# Nanobody mutants against a halobacterial DUF5783 family protein

The target was a DUF5783 family protein from Halobacteria, possibly a single domain of it.

Target sequence: MATFDPEKFEDKYVHYFPELQRAYKNAFNRINEQYDSTLVHAIDQQVLNESEPFYEEGEFRIELPDDPYDRITGVVVEEEQFETVLEAHIEAIEAELERVFNI

Starting nanobody, numbered sequentially rather than by an antibody scheme: QVQLVESGGGLVQAGGSLRLSCAASGFTFRIVAMHWYRQAPGKEREWVAAINGGTGRTHYADSVKGRFTISRDNAKNTVYLQMNSLKPEDTAVYYCNVRYRPRGSNPSQYWGQGTQVTVSA

Folding the sequences together gives this model.
Amino acid sequence: MATFDPEKFEDKYVHYFPELQRAYKNAFNRINEQYDSTLVHAIDQQVLNESEPFYEEGEFRIELPDDPYDRITGVVVEEEQFETVLEAHIEAIEAELERVFNI
Amino acid sequence: QVQLVESGGGLVQAGGSLRLSCAASGFTFRIVAMHWYRQAPGKEREWVAAINGGTGRTHYADSVKGRFTISRDNAKNTVYLQMNSLKPEDTAVYYCNVRYRPRGSNPSQYWGQGTQVTVSA
């Protein structure tokens, strides 16, 4: 695999799509094993599908859509539990991005 | 269910031109990149061109730079490949590929069924 190039990450869906797919898949699988699967699927499909990964100042950051809790349908969950699982899922994505890009 | 319909292939003499189209429908999410690939008989599928769904920035394989142009029409959800100065080496099945933002639980890219381009000497 070629060395990670932050400039190429500005066009990440062209240059780094397989790496993004692997990172999101691995993160999802990890979180899905640790938390309620229905909630993890809902977060992935209803919140994170509108998120955006950025690489800034040497770190990956996941930008969330507005009002993430209000986007969830088909699952009954308290806001505190939702936030706990969402935060864990975001951290897993960021960790997998670092792993996939070897940084 | 995303559906991709390619068109515009055919038989053309060397030096000629074709325009391929790929119409995409069934979106539930924003398409973030569109690509053309091609596969000649007995060879591996190779990347040809890409366009970023947001910025419109384009990229090309060295073998087609200056001859092929990728473009998009967001109102029609269609991507195009204008192929000029065609060579027999361009003979292949051309495939459209669209990419959504990655998701852990579902596929994030889709392929069309392909359209044949044949360039005679």
């Amino acid at each position: 695999m070629a060395t990670f190039d932050p400039e190429k990450f500005e066009d990440k869906y062209v240059h780094y799509f397989p790496e993004l797919q692997r990172a999101y898949k691995n993160a999802f699988n990890r979180i899905n094993e640790q938390y309620d699967s229905t909630l993890v699927h809902a977060i992935d499909q209803q919140v994170l599908n509108e998120s955006e990964p950025f690489y800034e100042e040497g770190e990956f950051r996941i930008e969330l859509p507005d009002d993430p809790y209000d986007r969830i349908t088909g699952v009954v969950v308290e806001e505190e539990q939702f936030e706990t699982v969402l935060e864990a899922h975001i951290e897993a994505i960021e960790a997998e991005l670092e792993r996939v890009f070897n940084i | 269910q995303v559906q991709l319909v390619e068109s515009g292939g055919g038989l053309v003499q060397a030096g000629g031109s074709l325009r391929l189209s790929c119409a995409a429908s069934g979106f539930t999410f924003r398409i973030v990149a569109m690509h053309w690939y091609r596969q000649a008989p007995g060879k591996e599928r190779e990347w040809v061109a890409a366009i970023n769904g947001g910025t419109g920035r384009t990229h090309y394989a060295d073998s087609v730079k200056g001859r092929f142009t990728i473009s998009r029409d967001n109102a029609k959800n269609t991507v195009y490949l204008q192929m000029n100065s065609l060579k027999p080496e361009d003979t292949a099945v051309y495939y459209c590929n669209v990419r959504y933002r990655p998701r852990g639980s579902n596929p994030s890219q889709y392929w069309g069924q392909g359209t044949q381009v044949t360039v005679s000497a």

All structures were computed rather than measured, so every effect on binding is a prediction.

## Phenylalanine in place of Tyr100, serine of Arg103, leucine of Gly104 and isoleucine of Ser108

This CDR3 mutant was far inferior by the score to the starting design, which remained the current lead. Originally, Arg103 rested against target Asn49, the Gly104 backbone hydrogen-bonded to target Asp44, and Ser108 to target Gln21; Tyr100 only grazed target Phe17. The mutant could not be placed reliably, although leucine may have restricted a turn that relied on glycine's flexibility.

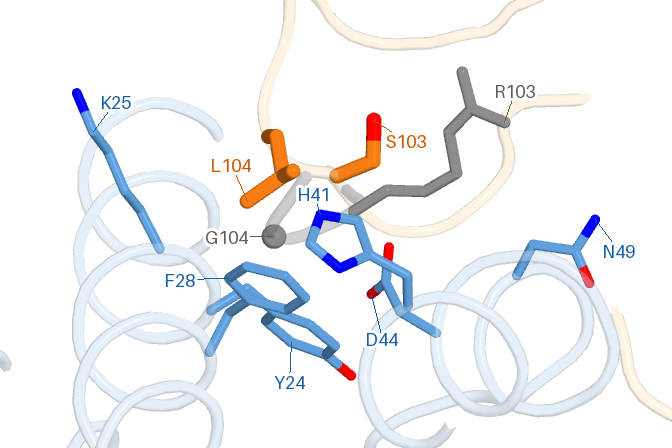
Leucine in place of Gly104 and serine of Arg103 near target Asp44 and Asn49, with old side chains gray, new ones orange and target residues blue. Dashes in these pictures mark polar contacts in a single prediction; a bond that most other predictions lack is treated as absent in the text.

## Tyrosine in place of Phe29, isoleucine of Arg99, arginine of Ser108 and leucine of Gln109

By the score, this combination was inferior to the current lead. Phe29 in CDR1 had touched target Asn49, while Arg99 and Gln109 in CDR3 lay against target Phe17. Isoleucine could not reproduce the hydrogen bond from Arg99 to the target Tyr13 backbone, but without a dependable pose no single replacement could be blamed.

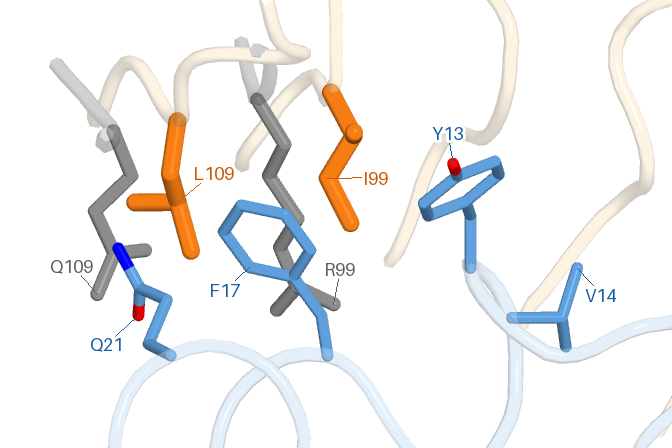
Isoleucine in place of Arg99 and leucine of Gln109, beside target Tyr13 and Phe17.

## Valine in place of Arg101

The mutant was about level with the current lead by the score and was not retained. In CDR3, Arg101 had packed against target Tyr13, hydrogen-bonded to the target Ser51 backbone and formed a salt bridge with target Glu52. Valine instead leaned on target Asn49, and binder Ser108 traded its bond to target Gln21 for contact with Phe17. The arginine's polar contacts thus appeared dispensable, perhaps because exposed charges interact almost as well with water.

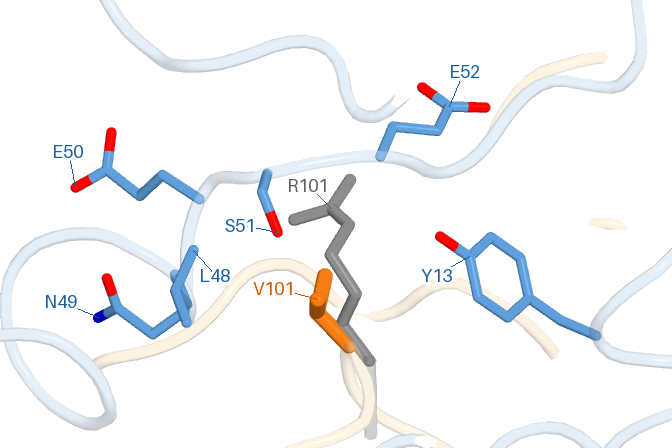
Valine in place of Arg101, near target Tyr13, Asn49 and Glu52.

## Valine in place of Ala33

This CDR1 replacement proved inferior by the score. Alanine had touched target Tyr13, and valine reached target Val14 as well. However, binder Arg99 and Arg101 lost their respective hydrogen bond and packing with Tyr13, and binder Ser108 again exchanged target Gln21 for Phe17. The branched side chain probably crowded a close fit, costing more than it added.

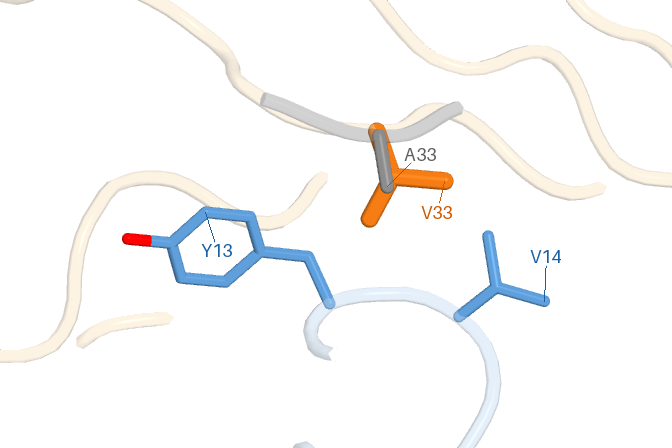
Valine in place of Ala33, beside target Tyr13 and Val14.

## Tyrosine in place of Ala33, isoleucine of Ala50, phenylalanine of Asn52 and threonine of Ser108

The score placed this mutant far below the current lead, and its pose was uncertain. Ala33 and, in CDR2, Ala50 had fitted against target Tyr13 and Val14, with Asn52 hydrogen-bonding to target Asp11. Enlarging all three plausibly overfilled this patch, and phenylalanine offered the carboxylate no hydrogen bond.

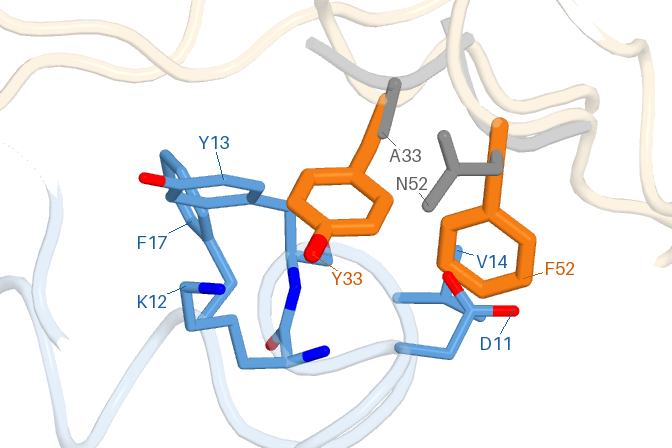
Tyrosine in place of Ala33 and phenylalanine of Asn52, overlaid on the earlier pose near target Asp11, Tyr13 and Val14.

## Tryptophan in place of Val32, leucine of Arg103, aspartate of Gly104 and glycine of Ser105

These replacements were far inferior by the score and gave no trustworthy pose. Val32 in CDR1 had contacted target Tyr13. Ser105 in CDR3 had touched target Phe28 and hydrogen-bonded to target Asp44 and Gln45. Glycine removed its hydroxyl, while the new aspartate may have been repelled by Asp44.

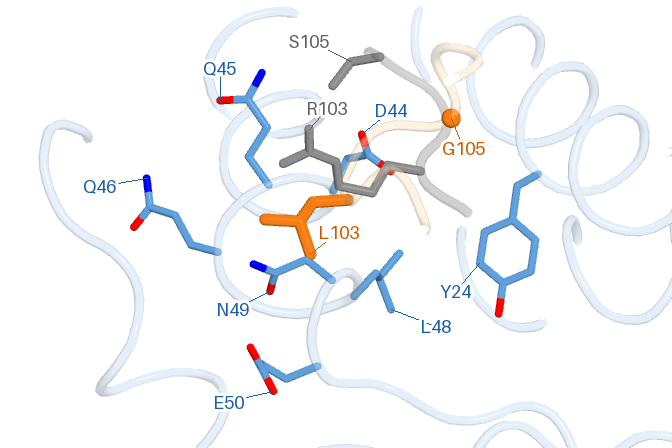
Leucine in place of Arg103 and glycine of Ser105, overlaid on the earlier pose near target Asp44, Gln45 and Asn49.

## Isoleucine in place of Pro102

Isoleucine was inferior to proline by the score. The CDR3 proline had nestled among target Tyr13, Phe17, Leu20 and Tyr24, whereas the mutant had no well-defined placement. Hydrophobicity alone was apparently insufficient, and a branched side chain may have been the wrong shape for this cluster.

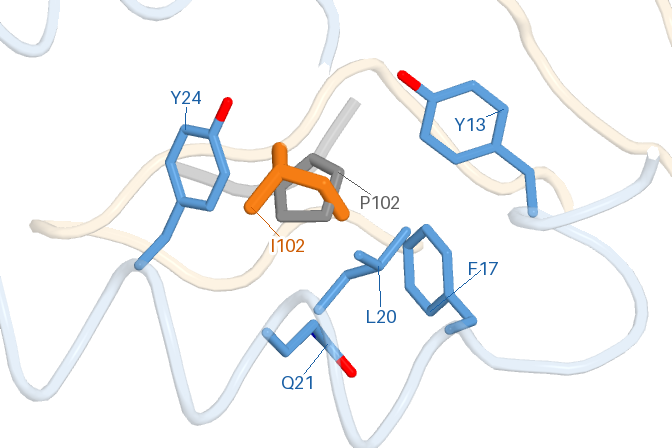
Isoleucine in place of Pro102, among target Tyr13, Phe17, Leu20 and Tyr24.

## Glycine in place of Arg99, isoleucine of Arg101, valine of Pro102 and aspartate of Ser105

This CDR3 mutant was inferior by the score, with an unresolved binding mode. It removed both arginines that had engaged target Tyr13, put a branched residue at position 102, and introduced an acid where serine had bonded to target Asp44. Any of these could have contributed.

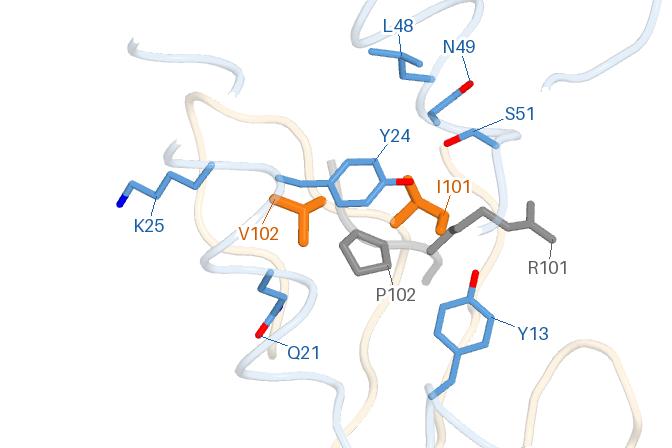
Isoleucine in place of Arg101 and valine of Pro102, near target Tyr13, Tyr24 and Asn49.

## Serine in place of Asn52, phenylalanine of Tyr100, proline of Arg101 and lysine of Ser108

Relative to the current lead, the mutant was far inferior by the score. Binder Asn52 and Ser108 had bonded to target Asp11 and Gln21, but no credible model showed what their successors did. Since valine had been tolerated at position 101, any harm from proline more likely arose from its constrained backbone than from losing arginine.

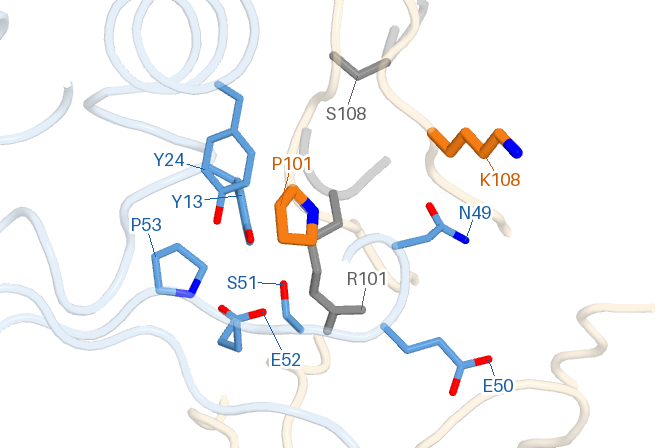
Proline in place of Arg101 and lysine of Ser108, with target Tyr13, Tyr24 and Glu52.

## Leucine in place of Arg57, proline of Arg99, lysine of Arg103 and threonine of Ser108

The result was far inferior by the score, and the pose could not be established. Leucine could not maintain the salt bridge from Arg57 in CDR2 to target Asp11. Proline, besides lacking arginine's reach toward target Tyr13, may have distorted the base of CDR3.

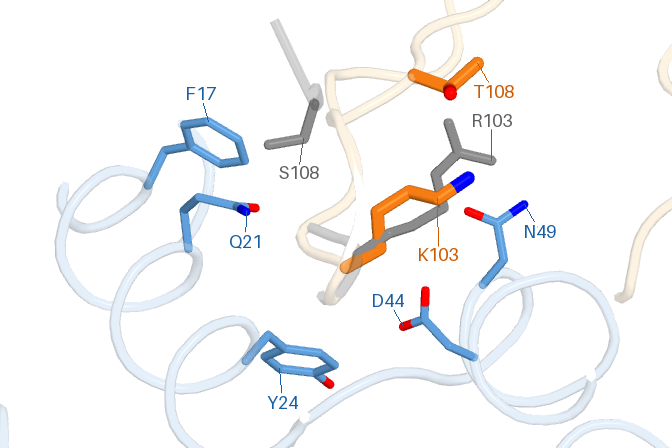
Lysine in place of Arg103 and threonine of Ser108, near target Gln21, Asp44 and Asn49.

## Lysine in place of Arg99, alanine of Tyr100, valine of Arg101 and lysine of Arg103

This CDR3 mutant was superior by the score and became the current lead. Lys99 kept the contact with target Phe17 but not the bond to the Tyr13 backbone, and Ala100 remained peripheral. Val101 and Lys103 both lay against target Asn49. Binder Ser108 lost its bond to target Gln21, while Arg30 in CDR1 took over the salt bridge to target Glu52. Valine alone had been neutral, so the gain presumably required at least one other replacement.

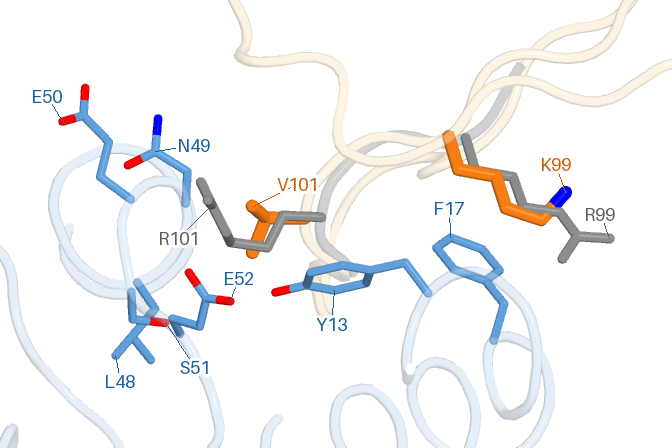
Valine in place of Arg101 and lysine of Arg99, near target Phe17, Asn49 and Glu52.

## Alanine in place of Pro102

Superior by the score, this mutant succeeded the current lead. Alanine made no persistent target contact where proline had filled the hydrophobic cluster, and the nanobody shifted. Binder Ser105 moved from target Phe28 to Tyr24 and Leu48, binder Arg30 left target Glu52 for the Asn49 backbone, and binder Gly104 lost its bond to target Asp44. The benefit may therefore have come from repositioning, since the alanine's own contacts did not explain it.

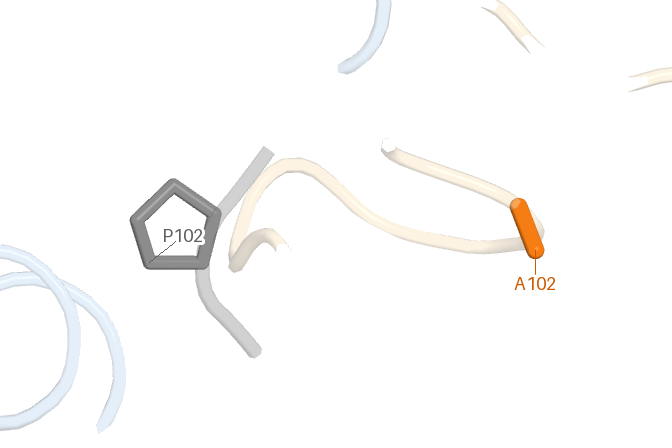
Alanine in place of Pro102, with the old binder overlaid on the new pose and no target residue close enough to draw.

## Tyrosine in place of Arg30, leucine of His59, histidine of Gly104 and leucine of Ser108

By the score, this mutant was far inferior, and its placement was unreliable. Arg30 had hydrogen-bonded to the backbone of target Asn49 and Ser51, and His59 in CDR2 to target Asp11. Disturbing both anchors was a plausible cause, although the marginally contacting positions 104 and 108 could have mattered through loop shape.

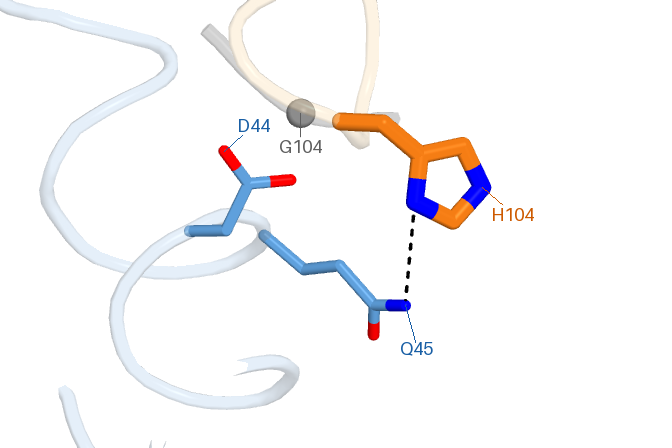
Histidine in place of Gly104, beside target Asp44 and Gln45.

## Arginine in place of Lys103

Restoring this CDR3 arginine gave a mutant far inferior by the score. Lysine had only brushed target Asp44, Gln45 and Asn49, and arginine brushed Asp44 alone. Both carry a positive charge, and these slight contacts did not account for so large a difference.

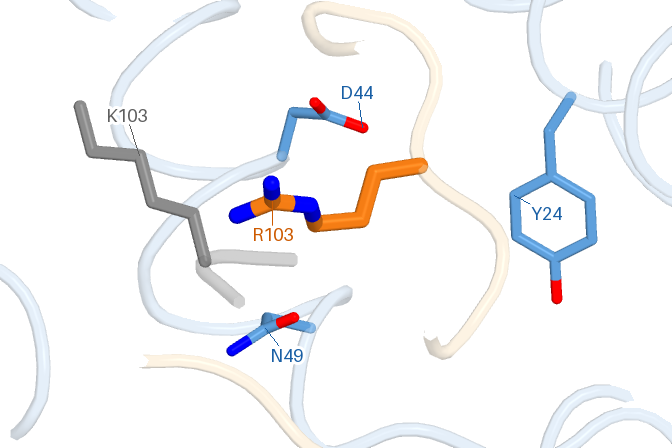
Arginine in place of Lys103 near target Asp44 and Asn49, with the old binder overlaid on the new pose.

## Methionine in place of Lys99, aspartate of Gly104, tyrosine of Ser105 and glutamate of Asn106

The current lead was far superior by the score to this CDR3 mutant, which lacked a convincing pose. Lys99 had touched target Phe17, Ser105 had bonded to target Asp44, and Asn106 had rested on target Gln21 and Tyr24. An aspartate near Asp44 or an oversized tyrosine might have been responsible, but neither was tested alone.

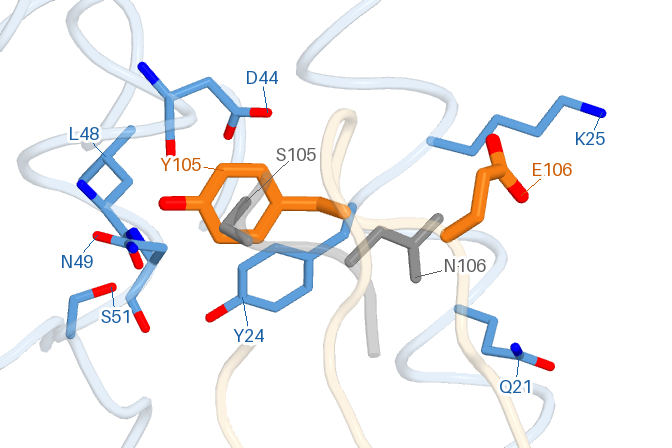
Tyrosine in place of Ser105 and glutamate of Asn106, overlaid on the earlier pose near target Gln21, Tyr24 and Asp44.

## Isoleucine in place of Ala33

This single CDR1 replacement was far inferior by the score and left the pose undetermined. Together with the valine and tyrosine mutants, it suggested that little more than a methyl group fitted against target Tyr13 here.

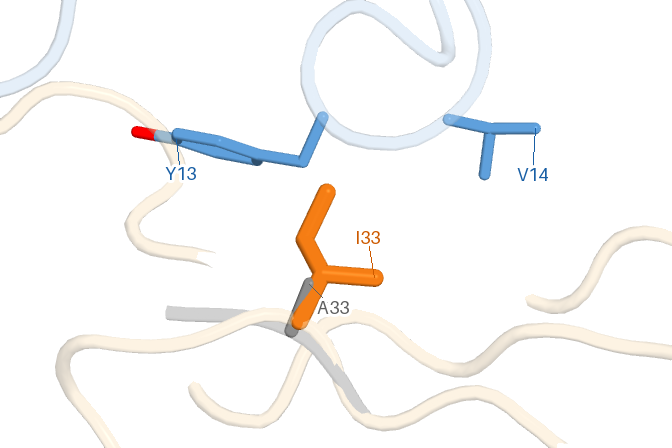
Isoleucine in place of Ala33, overlaid on the earlier pose beside target Tyr13 and Val14.

## Histidine in place of Arg30, methionine of Val32, tyrosine of Asn52 and asparagine of His59

The mutant emerged far inferior by the score, in a shifted pose. Tyr52, at a position lacking steady contact in the current lead, bonded to the target Glu10 backbone and touched target Tyr13 and Glu52. Asn59 preserved the bond to target Asp11. Met32 turned from target Tyr13 to Glu50, which binder Thr28 and Ile31 also reached, while His30 lost arginine's backbone bonds. The new contacts apparently did not offset the loosening of CDR3, where Val101 left target Asn49 and Ser105 lost its Tyr24 packing and backbone bond to Asp44.

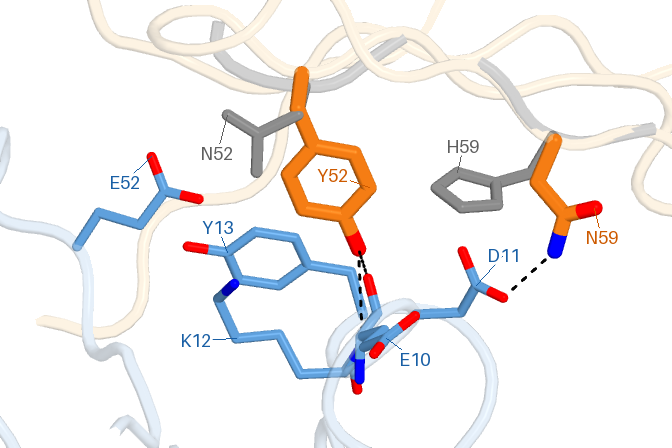
Tyrosine in place of Asn52 and asparagine of His59 near target Glu10, Asp11 and Tyr13, with the old binder overlaid on the new pose.

## Tyrosine in place of Arg30, valine of Ala50, glutamine of Val101 and threonine of Ser105

This combination was far inferior by the score and yielded no firm pose. It removed the arginine that had bonded to the target backbone and altered Val101 against target Asn49. It also added branching at Ala50, against target Val14, and at Ser105, beside target Tyr24 and Leu48, possibly crowding either site.

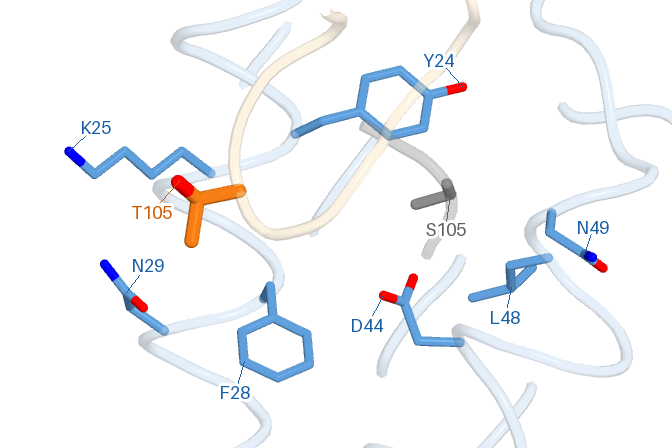
Threonine in place of Ser105, overlaid on the earlier pose near target Tyr24, Asp44 and Leu48.

## Threonine in place of Gly53, proline of Ala102, leucine of Ser105 and glutamate of Asn106

Far superior by the score, this mutant became the current lead. In a shifted pose, the restored Pro102 packed against target Leu20, Gln21 and Tyr24, and Leu105 exchanged serine's contacts, including its bonds to target Asp44, for target Phe28. Thr53 in CDR2 made no lasting contact, nor did Glu106, whose predecessor had touched target Gln21 and Tyr24. Binder Arg30 gave up its backbone bonds for a salt bridge to target Glu63, and binder Ile31 replaced Val32 against target Tyr13. Better nonpolar packing was a plausible explanation, but no replacement was isolated.

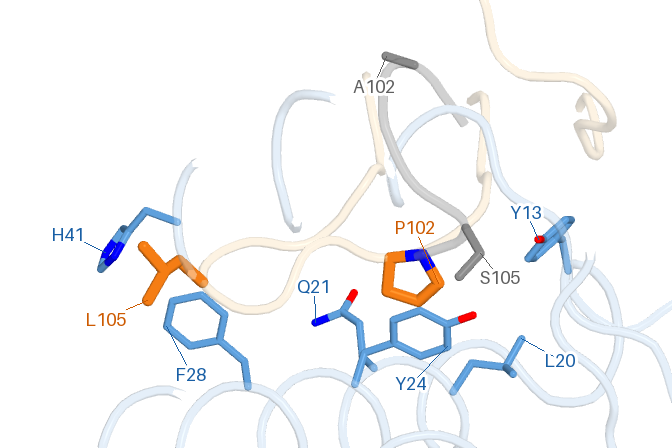
Leucine in place of Ser105 and proline of Ala102 near target Leu20, Tyr24 and Phe28, with the old binder overlaid on the new pose.

## The resulting design

The last mutant was the best overall, far superior to the start by the score, with a confidently predicted interface. It retained the replacements Thr53, Lys99, Ala100, Val101, Lys103, Leu105 and Glu106.

Final sequence: QVQLVESGGGLVQAGGSLRLSCAASGFTFRIVAMHWYRQAPGKEREWVAAINTGTGRTHYADSVKGRFTISRDNAKNTVYLQMNSLKPEDTAVYYCNVKAVPKGLEPSQYWGQGTQVTVSA

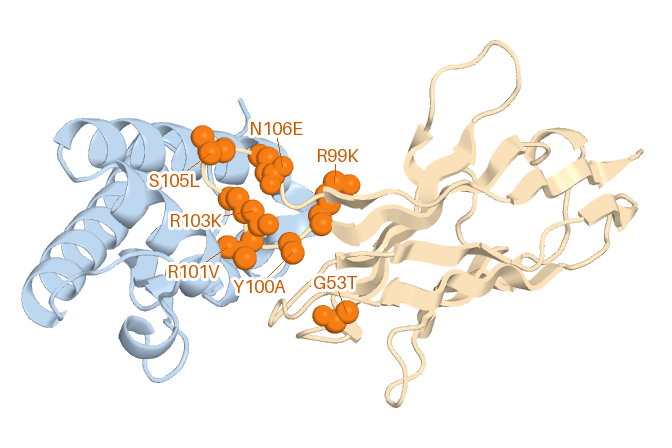
The final complex, with the target pale blue, the binder pale orange and side chains differing from the start as orange spheres.

## What the predictions favored for this target

The predictions favored a close fit around target Tyr13 and Val14, made by binder Ile31, His35 and the small Ala33 and Ala50. Acidic target residues drew hydrogen-bond donors and positive charges: binder Asn52, Arg57 and His59 around Glu10 and Asp11, and binder Arg30 at Glu63.

In CDR3, the favored arrangement set the nonpolar Val101, Pro102 and Leu105 along the target surface formed by Leu20, Tyr24, Phe28 and Pro53. Binder Lys99 and Gln109 lay against target Phe17, and the Gly104 backbone bonded to target Asp44. Position 102 accepted proline or alanine, depending on context.

The clearest changes to avoid were enlarging Ala33, placing isoleucine at position 102 and restoring arginine at 103. Replacing Arg30 or Gly104 also accompanied poorer predictions, though only in combination with other replacements.